# A minibinder against a polymerase beta nucleotidyltransferase domain

The surface we are looking at combines exposed leucine, methionine and aromatic side chains with arginines and acidic residues, spread over helices, strands and loops. It belongs to our target, a polymerase beta nucleotidyltransferase domain-containing protein from the FCB group, and it was covered by a helical minibinder of 89 residues.

Here is the target: MNEIDQIIKNYDPEKVILFGSRVKSNSKEDSDYDFLIIKDTKTRRLNRREEALEGIYLKVPIDLLILTPEEIEYLKKMKSEFLKEILDEGVVVYEKR

And here is the starting binder: SRLKKELFELARKVAKMLEKEKKKGRLTKNNKKKLKDLQKFLRENSAEGVTKEEMAHAFILLAMLIPVIKKLSPERADKFDELADRFNQ

In silico complex, binder last:
């Protein structure tokens, strides 16, 4: 099972977006995976990665940016260039209905 | 308030620390972009005039950098957690 599929099953996020170099089909295998995970959680930001990875063994480098829907809205209002790039160029790999 | 002053002090220290790492070629592409957003925030705002919404924005900008902050300065990551707790109360 792919590590991100395990995270989605276990963590039950609202949405997962792949971004960065792995969005391009020709990316080299040694590139980090970059995911934005949108999760409605009360967990402190420092603890979210450990919570999302509970019971999961990573075989590849994965960078997880875990934000709540409210935090996404703040970044949109303040016109974060980094968030805009993720939303414009990223690939939605999972979205909860 | 004192929280505003402490938040901006932390943000400035983090930006200085990461700018040094960037000049040494030690920041990832994503961390450079996150740093650029933090630096823009610091240029456009001051502790005296910042609103609650602008404080929330600063906390999110710092939170996106927490993995690299923890690696470079566990003390500053701990300070972030302390300030974030106070802000949410």

All structures and effects were computed, with nothing measured by experiment. Each variant was made from the best design so far and compared with it, and every mutation was in the binder.

## Around the target's R44 and L46

The first variant changed I to V at position 66, in helix 3. Following this mutation, the complex showed essentially unchanged predicted binding. The isoleucine had rested against the target's L46. Valine is one carbon smaller, but its contacts could not be modelled reliably. Isoleucine stayed.

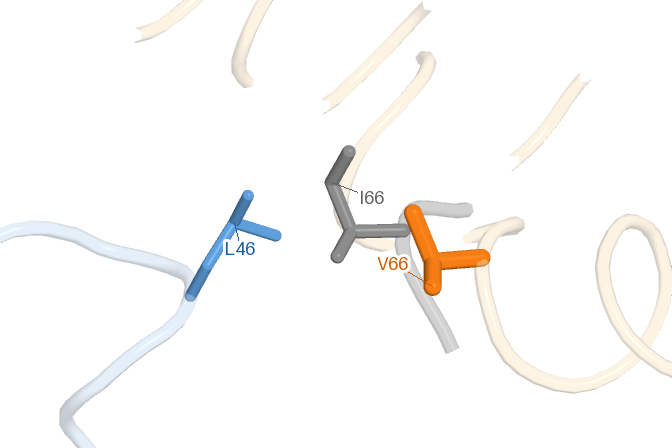
I to V at position 66, with the old side chain in gray, the new one in orange and the target's L46 in blue. Each close-up shows one of several predicted models, with close polar atoms joined by dashes; only those that persist from model to model count as bonds in the text.

Next came K to D at position 40, in helix 2, with I to W at position 66. Honestly, this mutant looked like a step backward in the prediction. The binder's K40 had no stable partner, and the variant's placement was uncertain. Tryptophan may have been too bulky beside the target's L46, but the charge reversal could also have been responsible.

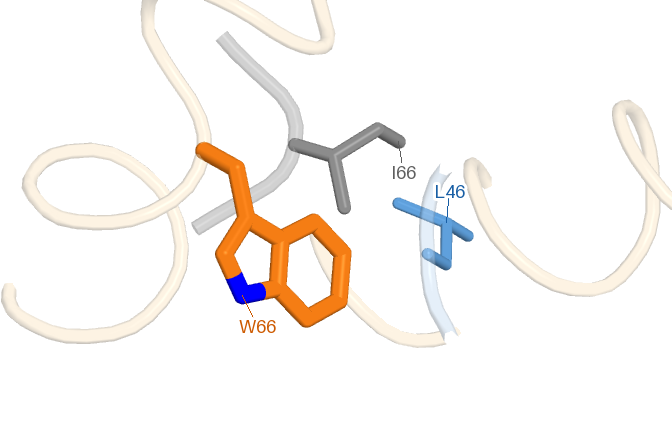
I to W at position 66, beside the target's L46.

In helix 4, a variant changed D to Y at position 85. From what the model said, this likely had no effect on binding. The aspartate had formed a salt bridge with the target's R44, which the tyrosine only grazed, so that bridge seemed dispensable.

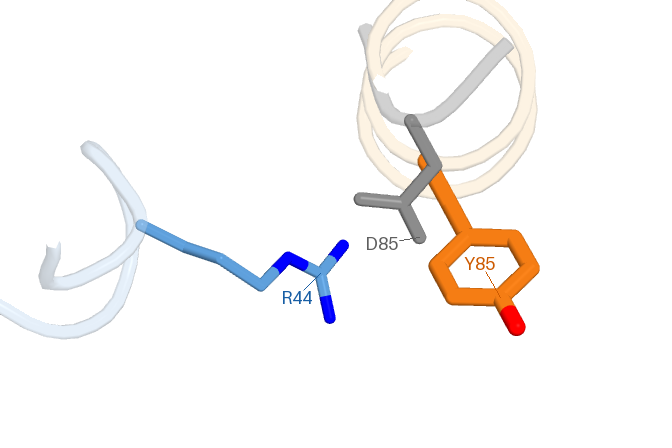
D to Y at position 85, with the target's R44.

Back in helix 3 came K to I at position 70. The way I saw it, this was a non-event for predicted binding. Lysine had just brushed the target's L46, and isoleucine found no lasting contact. Elsewhere, the binder's E54 met the target's M78, while the binder's M64 left the target's L75.

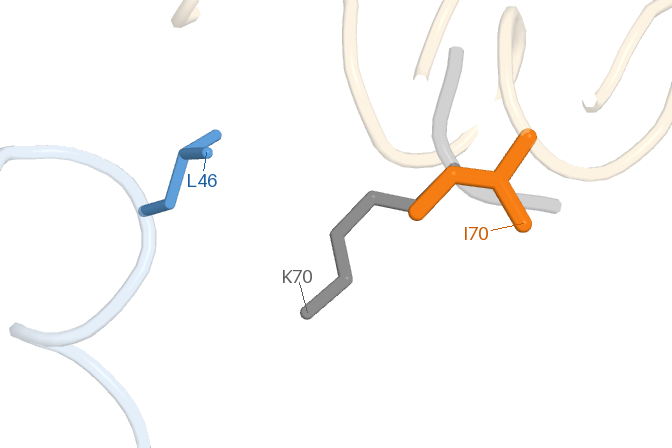
K to I at position 70, near the target's L46.

Then K to A at position 40 was paired with D to L at position 81, in helix 4. My guess from the prediction was that the pair weakened binding. The binder's D81 had formed a salt bridge with the target's R44 and lain against its L46. Leucine cannot pair with a charge, which may explain the loss, although the new arrangement was uncertain and neither mutation was tested alone.

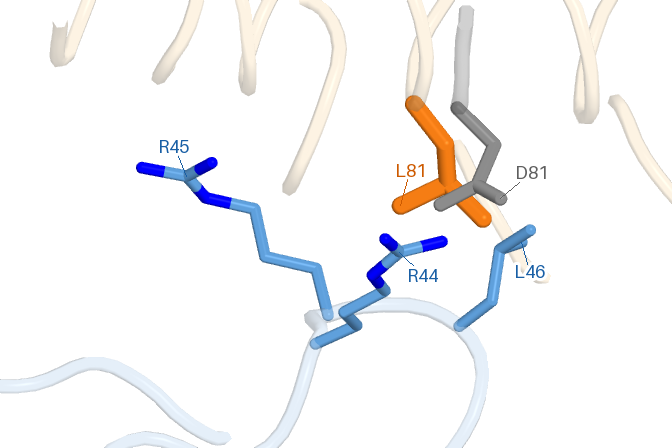
D to L at position 81, with the target's R44, R45 and L46.

## Across the site, from F82 to L46 and Y74

With the starting design still the parent, helix 2 received K to Q at position 34. On this target, the prediction was a probable wash. Both side chains lay against the target's F82, suggesting that their carbon stems mattered more than their charge.

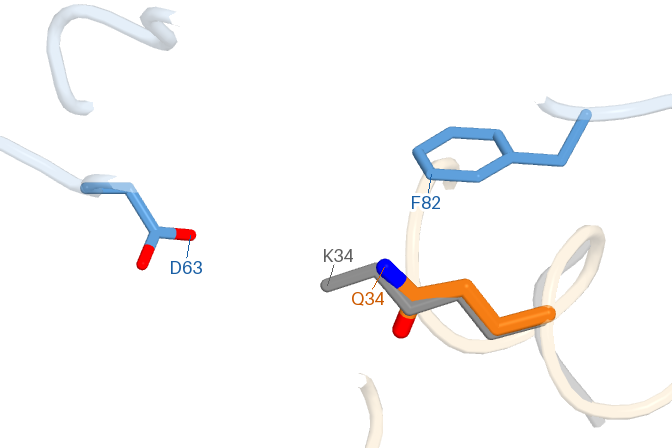
K to Q at position 34, with the target's D63 and F82.

Another variant combined I to L at position 66 with A to R at position 77, in helix 4. Following these mutations, the complex showed about the same computed binding. Leucine kept the contact with the target's L46, while arginine, like alanine, hardly reached it. Again the binder's E54 gained the target's M78, and the binder's M64 lost the target's L75. The pair was not kept.

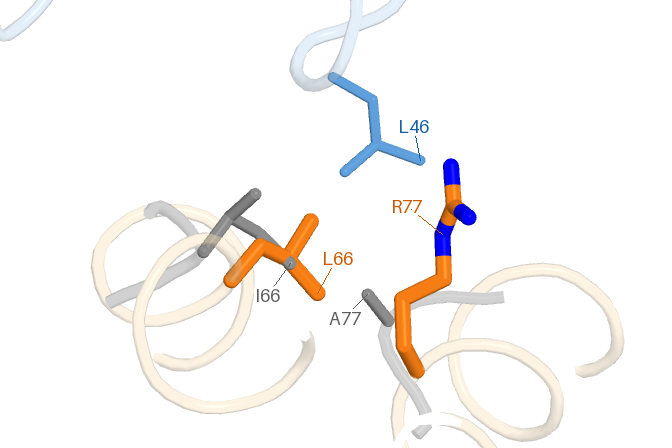
I to L at position 66 and A to R at position 77, around the target's L46.

Next, N to D at position 30, in helix 2, came with E to Y at position 53, in helix 3. Honestly, the modelled mutant looked like a setback. The asparagine had hydrogen-bonded to the target's D34 and touched its F82, while the glutamate had leaned on the target's Y74. No dependable structure emerged. Facing an aspartate with another aspartate could cause repulsion, but the new ring might also have fitted poorly.

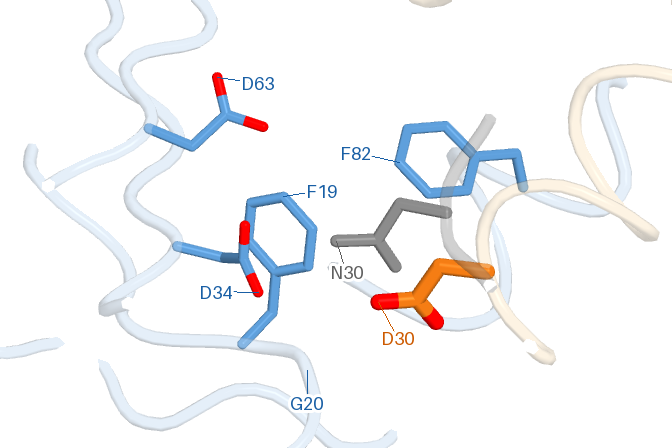
N to D at position 30, with the target's F19, D34, D63 and F82.

Then came a charge reversal, D to K at position 85. According to the model, it likely left binding where it was. Lysine lay against the target's R44 despite their like charges. The binder's D81 also lost its bridge to that arginine, and the binder's M64 lost the target's L75. The contacts did not explain this tolerance, which cautions against blaming the earlier loss at position 81 on a salt bridge alone.

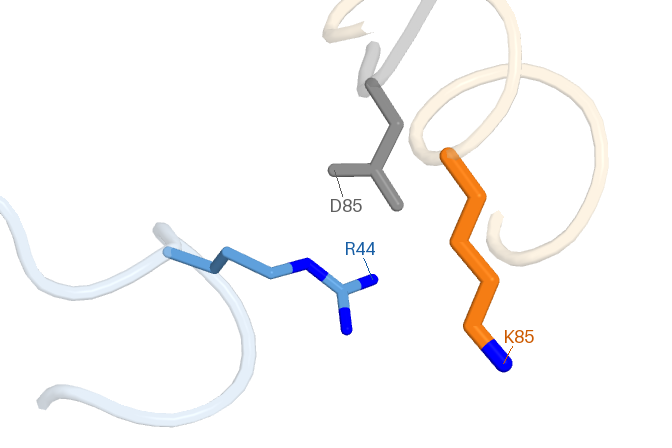
D to K at position 85, beside the target's R44.

The next variant changed E to W at position 53. As I read the prediction, this was a loss for binding. Glutamate had rested on the target's Y74, whereas the tryptophan variant could not be placed with confidence. Together with the earlier tyrosine variant, this suggested that large rings suited the position poorly.

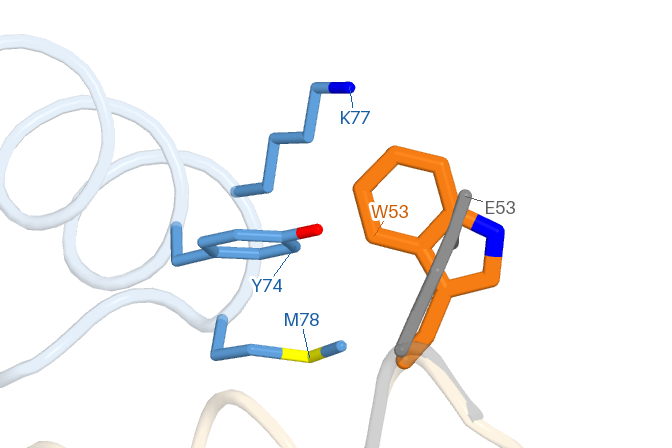
E to W at position 53, laid onto the earlier design's pose, with the target's Y74, K77 and M78.

## The target's R45 and L46, and the edge near K24

In helix 4 came F to Y at position 80. My guess, going by the model, was that it strengthened binding. Both rings sat against the target's L46, so the contacts offered no clear explanation, though tyrosine adds a hydroxyl capable of hydrogen bonding. This became the best design so far.

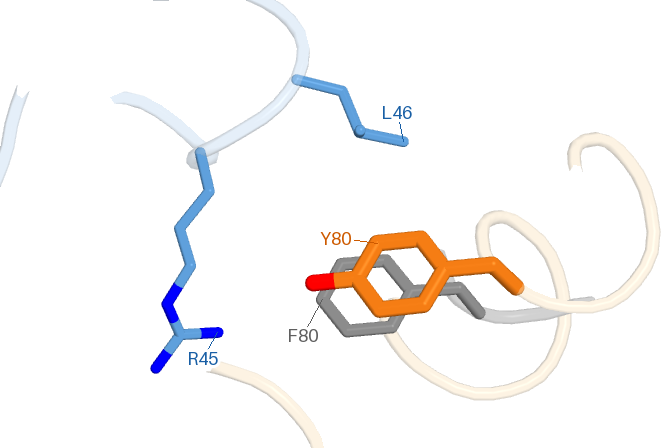
F to Y at position 80, with the target's R45 and L46.

On that background came K to R at position 29, in helix 2. The computed verdict on this target: probably no difference. Lysine had no regular partner, and arginine merely brought its positive charge near the target's K24, also positive. Lysine stayed.

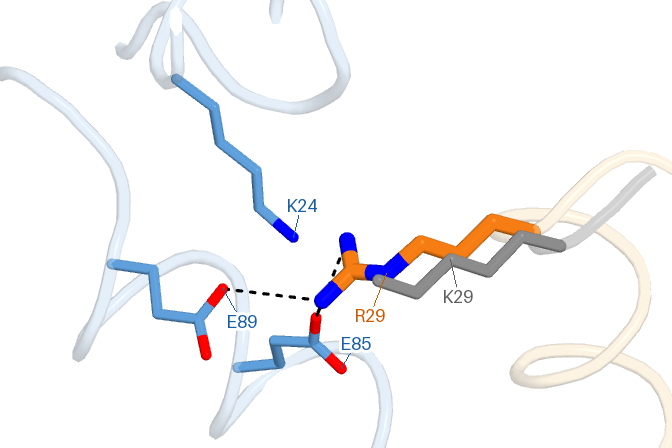
K to R at position 29, with the target's K24, E85 and E89.

## The target's stretch from E71 to F82

Helix 3 then received H to Y at position 57. Following this mutation, the complex showed greatly improved predicted binding. Histidine had touched the target's M78, while tyrosine reached its L75 and S80 as well, and the binder's Y80 gained a hydrogen bond to the target's R45. The longer aromatic side chain probably covered this largely nonpolar patch more fully. Both tyrosines were carried forward.

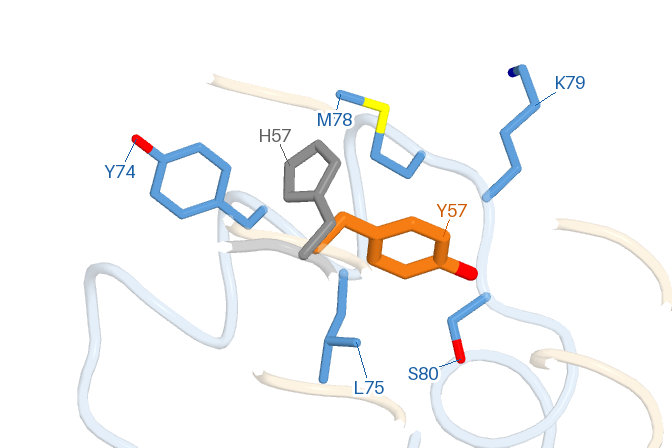
H to Y at position 57, with the target's Y74, L75, M78 and S80.

Next was K to M at position 34. Honestly, the mutant looked like a wash in the model. Methionine rested on the target's F82, as lysine and glutamine had, while the binder's M64 and Y80 slipped off the target's L75 and L46, respectively. A greasier side chain apparently added nothing overall, and it was dropped.

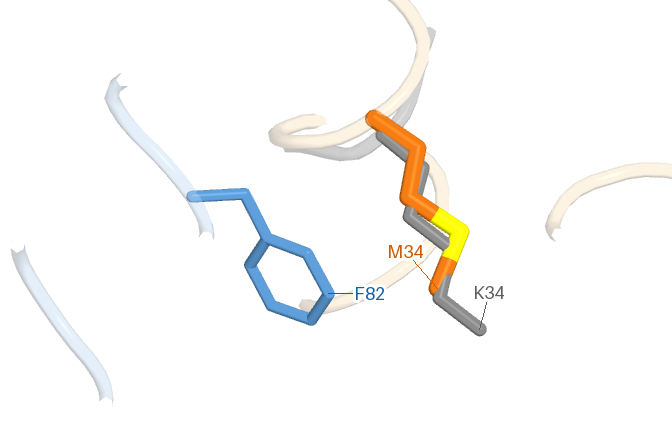
K to M at position 34, beside the target's F82.

Another variant changed I to T at position 60, in helix 3. From what the model said, this likely diminished binding. Isoleucine had nestled among the target's E71, Y74 and L75, and threonine no longer reached Y74. The binder's M64 gained the target's L67, while the binder's Y80 lost the target's L46. A smaller, more polar side chain presumably filled the space less well, so isoleucine stayed.

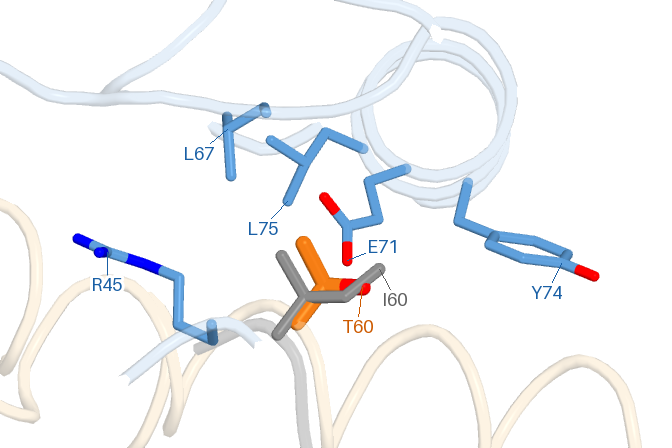
I to T at position 60, with the target's E71, Y74 and L75.

Then I to E at position 60 came with Y to A at position 80. The way I saw it, this was a large loss for predicted binding. Glutamate formed a salt bridge with the target's R45, but lost its Y74 and approached its negatively charged E71. Alanine gave up the hydrogen bond to the target's R45 and the packing against its L46, though the binder's D81 gained packing against the target's R44. Either mutation could have been costly, and neither was kept.

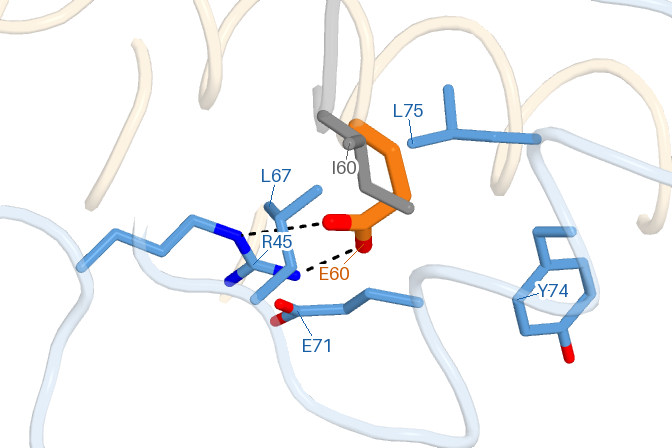
I to E at position 60, with the target's R45, E71, Y74 and L75.

## Where helix 3 meets the target's R45 and L46

Within helix 3, A to G at position 63 was paired with I to L at position 66. My guess from the computation was that together they strengthened binding. Alanine had pressed on the target's R45, which glycine scarcely touched, and leucine held on to the target's L46. The binder's M64 gained the target's L67, and the binder's K70 settled against the target's L46 as the binder's Y80 and D81 left it. The helix may have seated differently, but neither mutation was isolated, so the credit belongs to the pair. Both were kept.

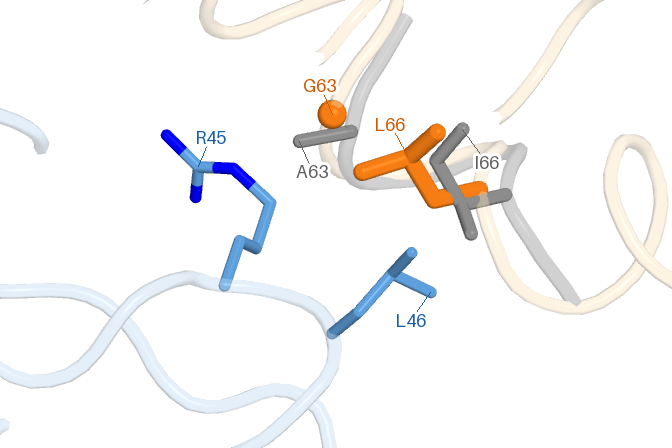
A to G at position 63 and I to L at position 66, with the target's R45 and L46.

## The whole interface

That variant was the best overall, carrying Y57, G63, L66 and Y80. It was predicted to bind far better than the start, with a confidently modelled interface.

Here is its sequence: SRLKKELFELARKVAKMLEKEKKKGRLTKNNKKKLKDLQKFLRENSAEGVTKEEMAYAFILLGMLLPVIKKLSPERADKYDELADRFNQ

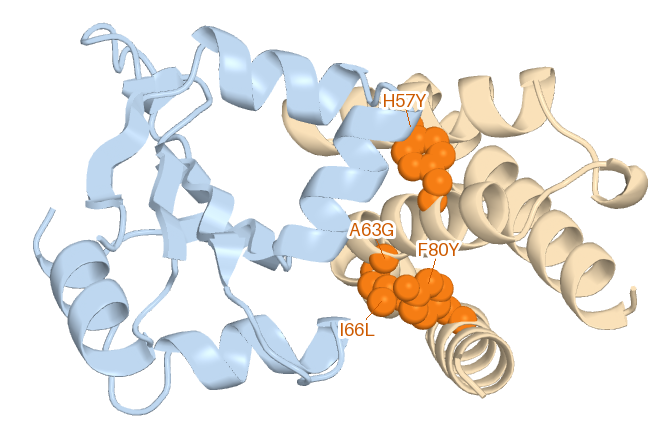
The final complex, with the target in pale blue, the binder in pale orange and side chains that differ from the start as orange spheres.

So what did this target want? The predictions favored nonpolar packing from the binder's helix 3: tyrosine at 57 over the target's L75 and M78, isoleucine at 60 against its Y74 and L75, and glycine at 63 combined with leucine at 66 beside its R45 and L46. They also preferred tyrosine to phenylalanine at 80, although it was not among the final design's steady contacts.

Other binder residues supported the interface without being tested alone. M64 reached the target's leucines and F82, while N30, K33, D37 and D81 made polar contacts with the target's D34, E85, S80 and R44, respectively. Binder positions 34 and 85 tolerated quite different side chains. The predictions argued against a large ring at 53 and a polar residue at 60. Less certainly, because these came paired with other mutations, they also disfavored aspartate at 30, replacing lysine at 40, tryptophan at 66, alanine at 80 and leucine at 81.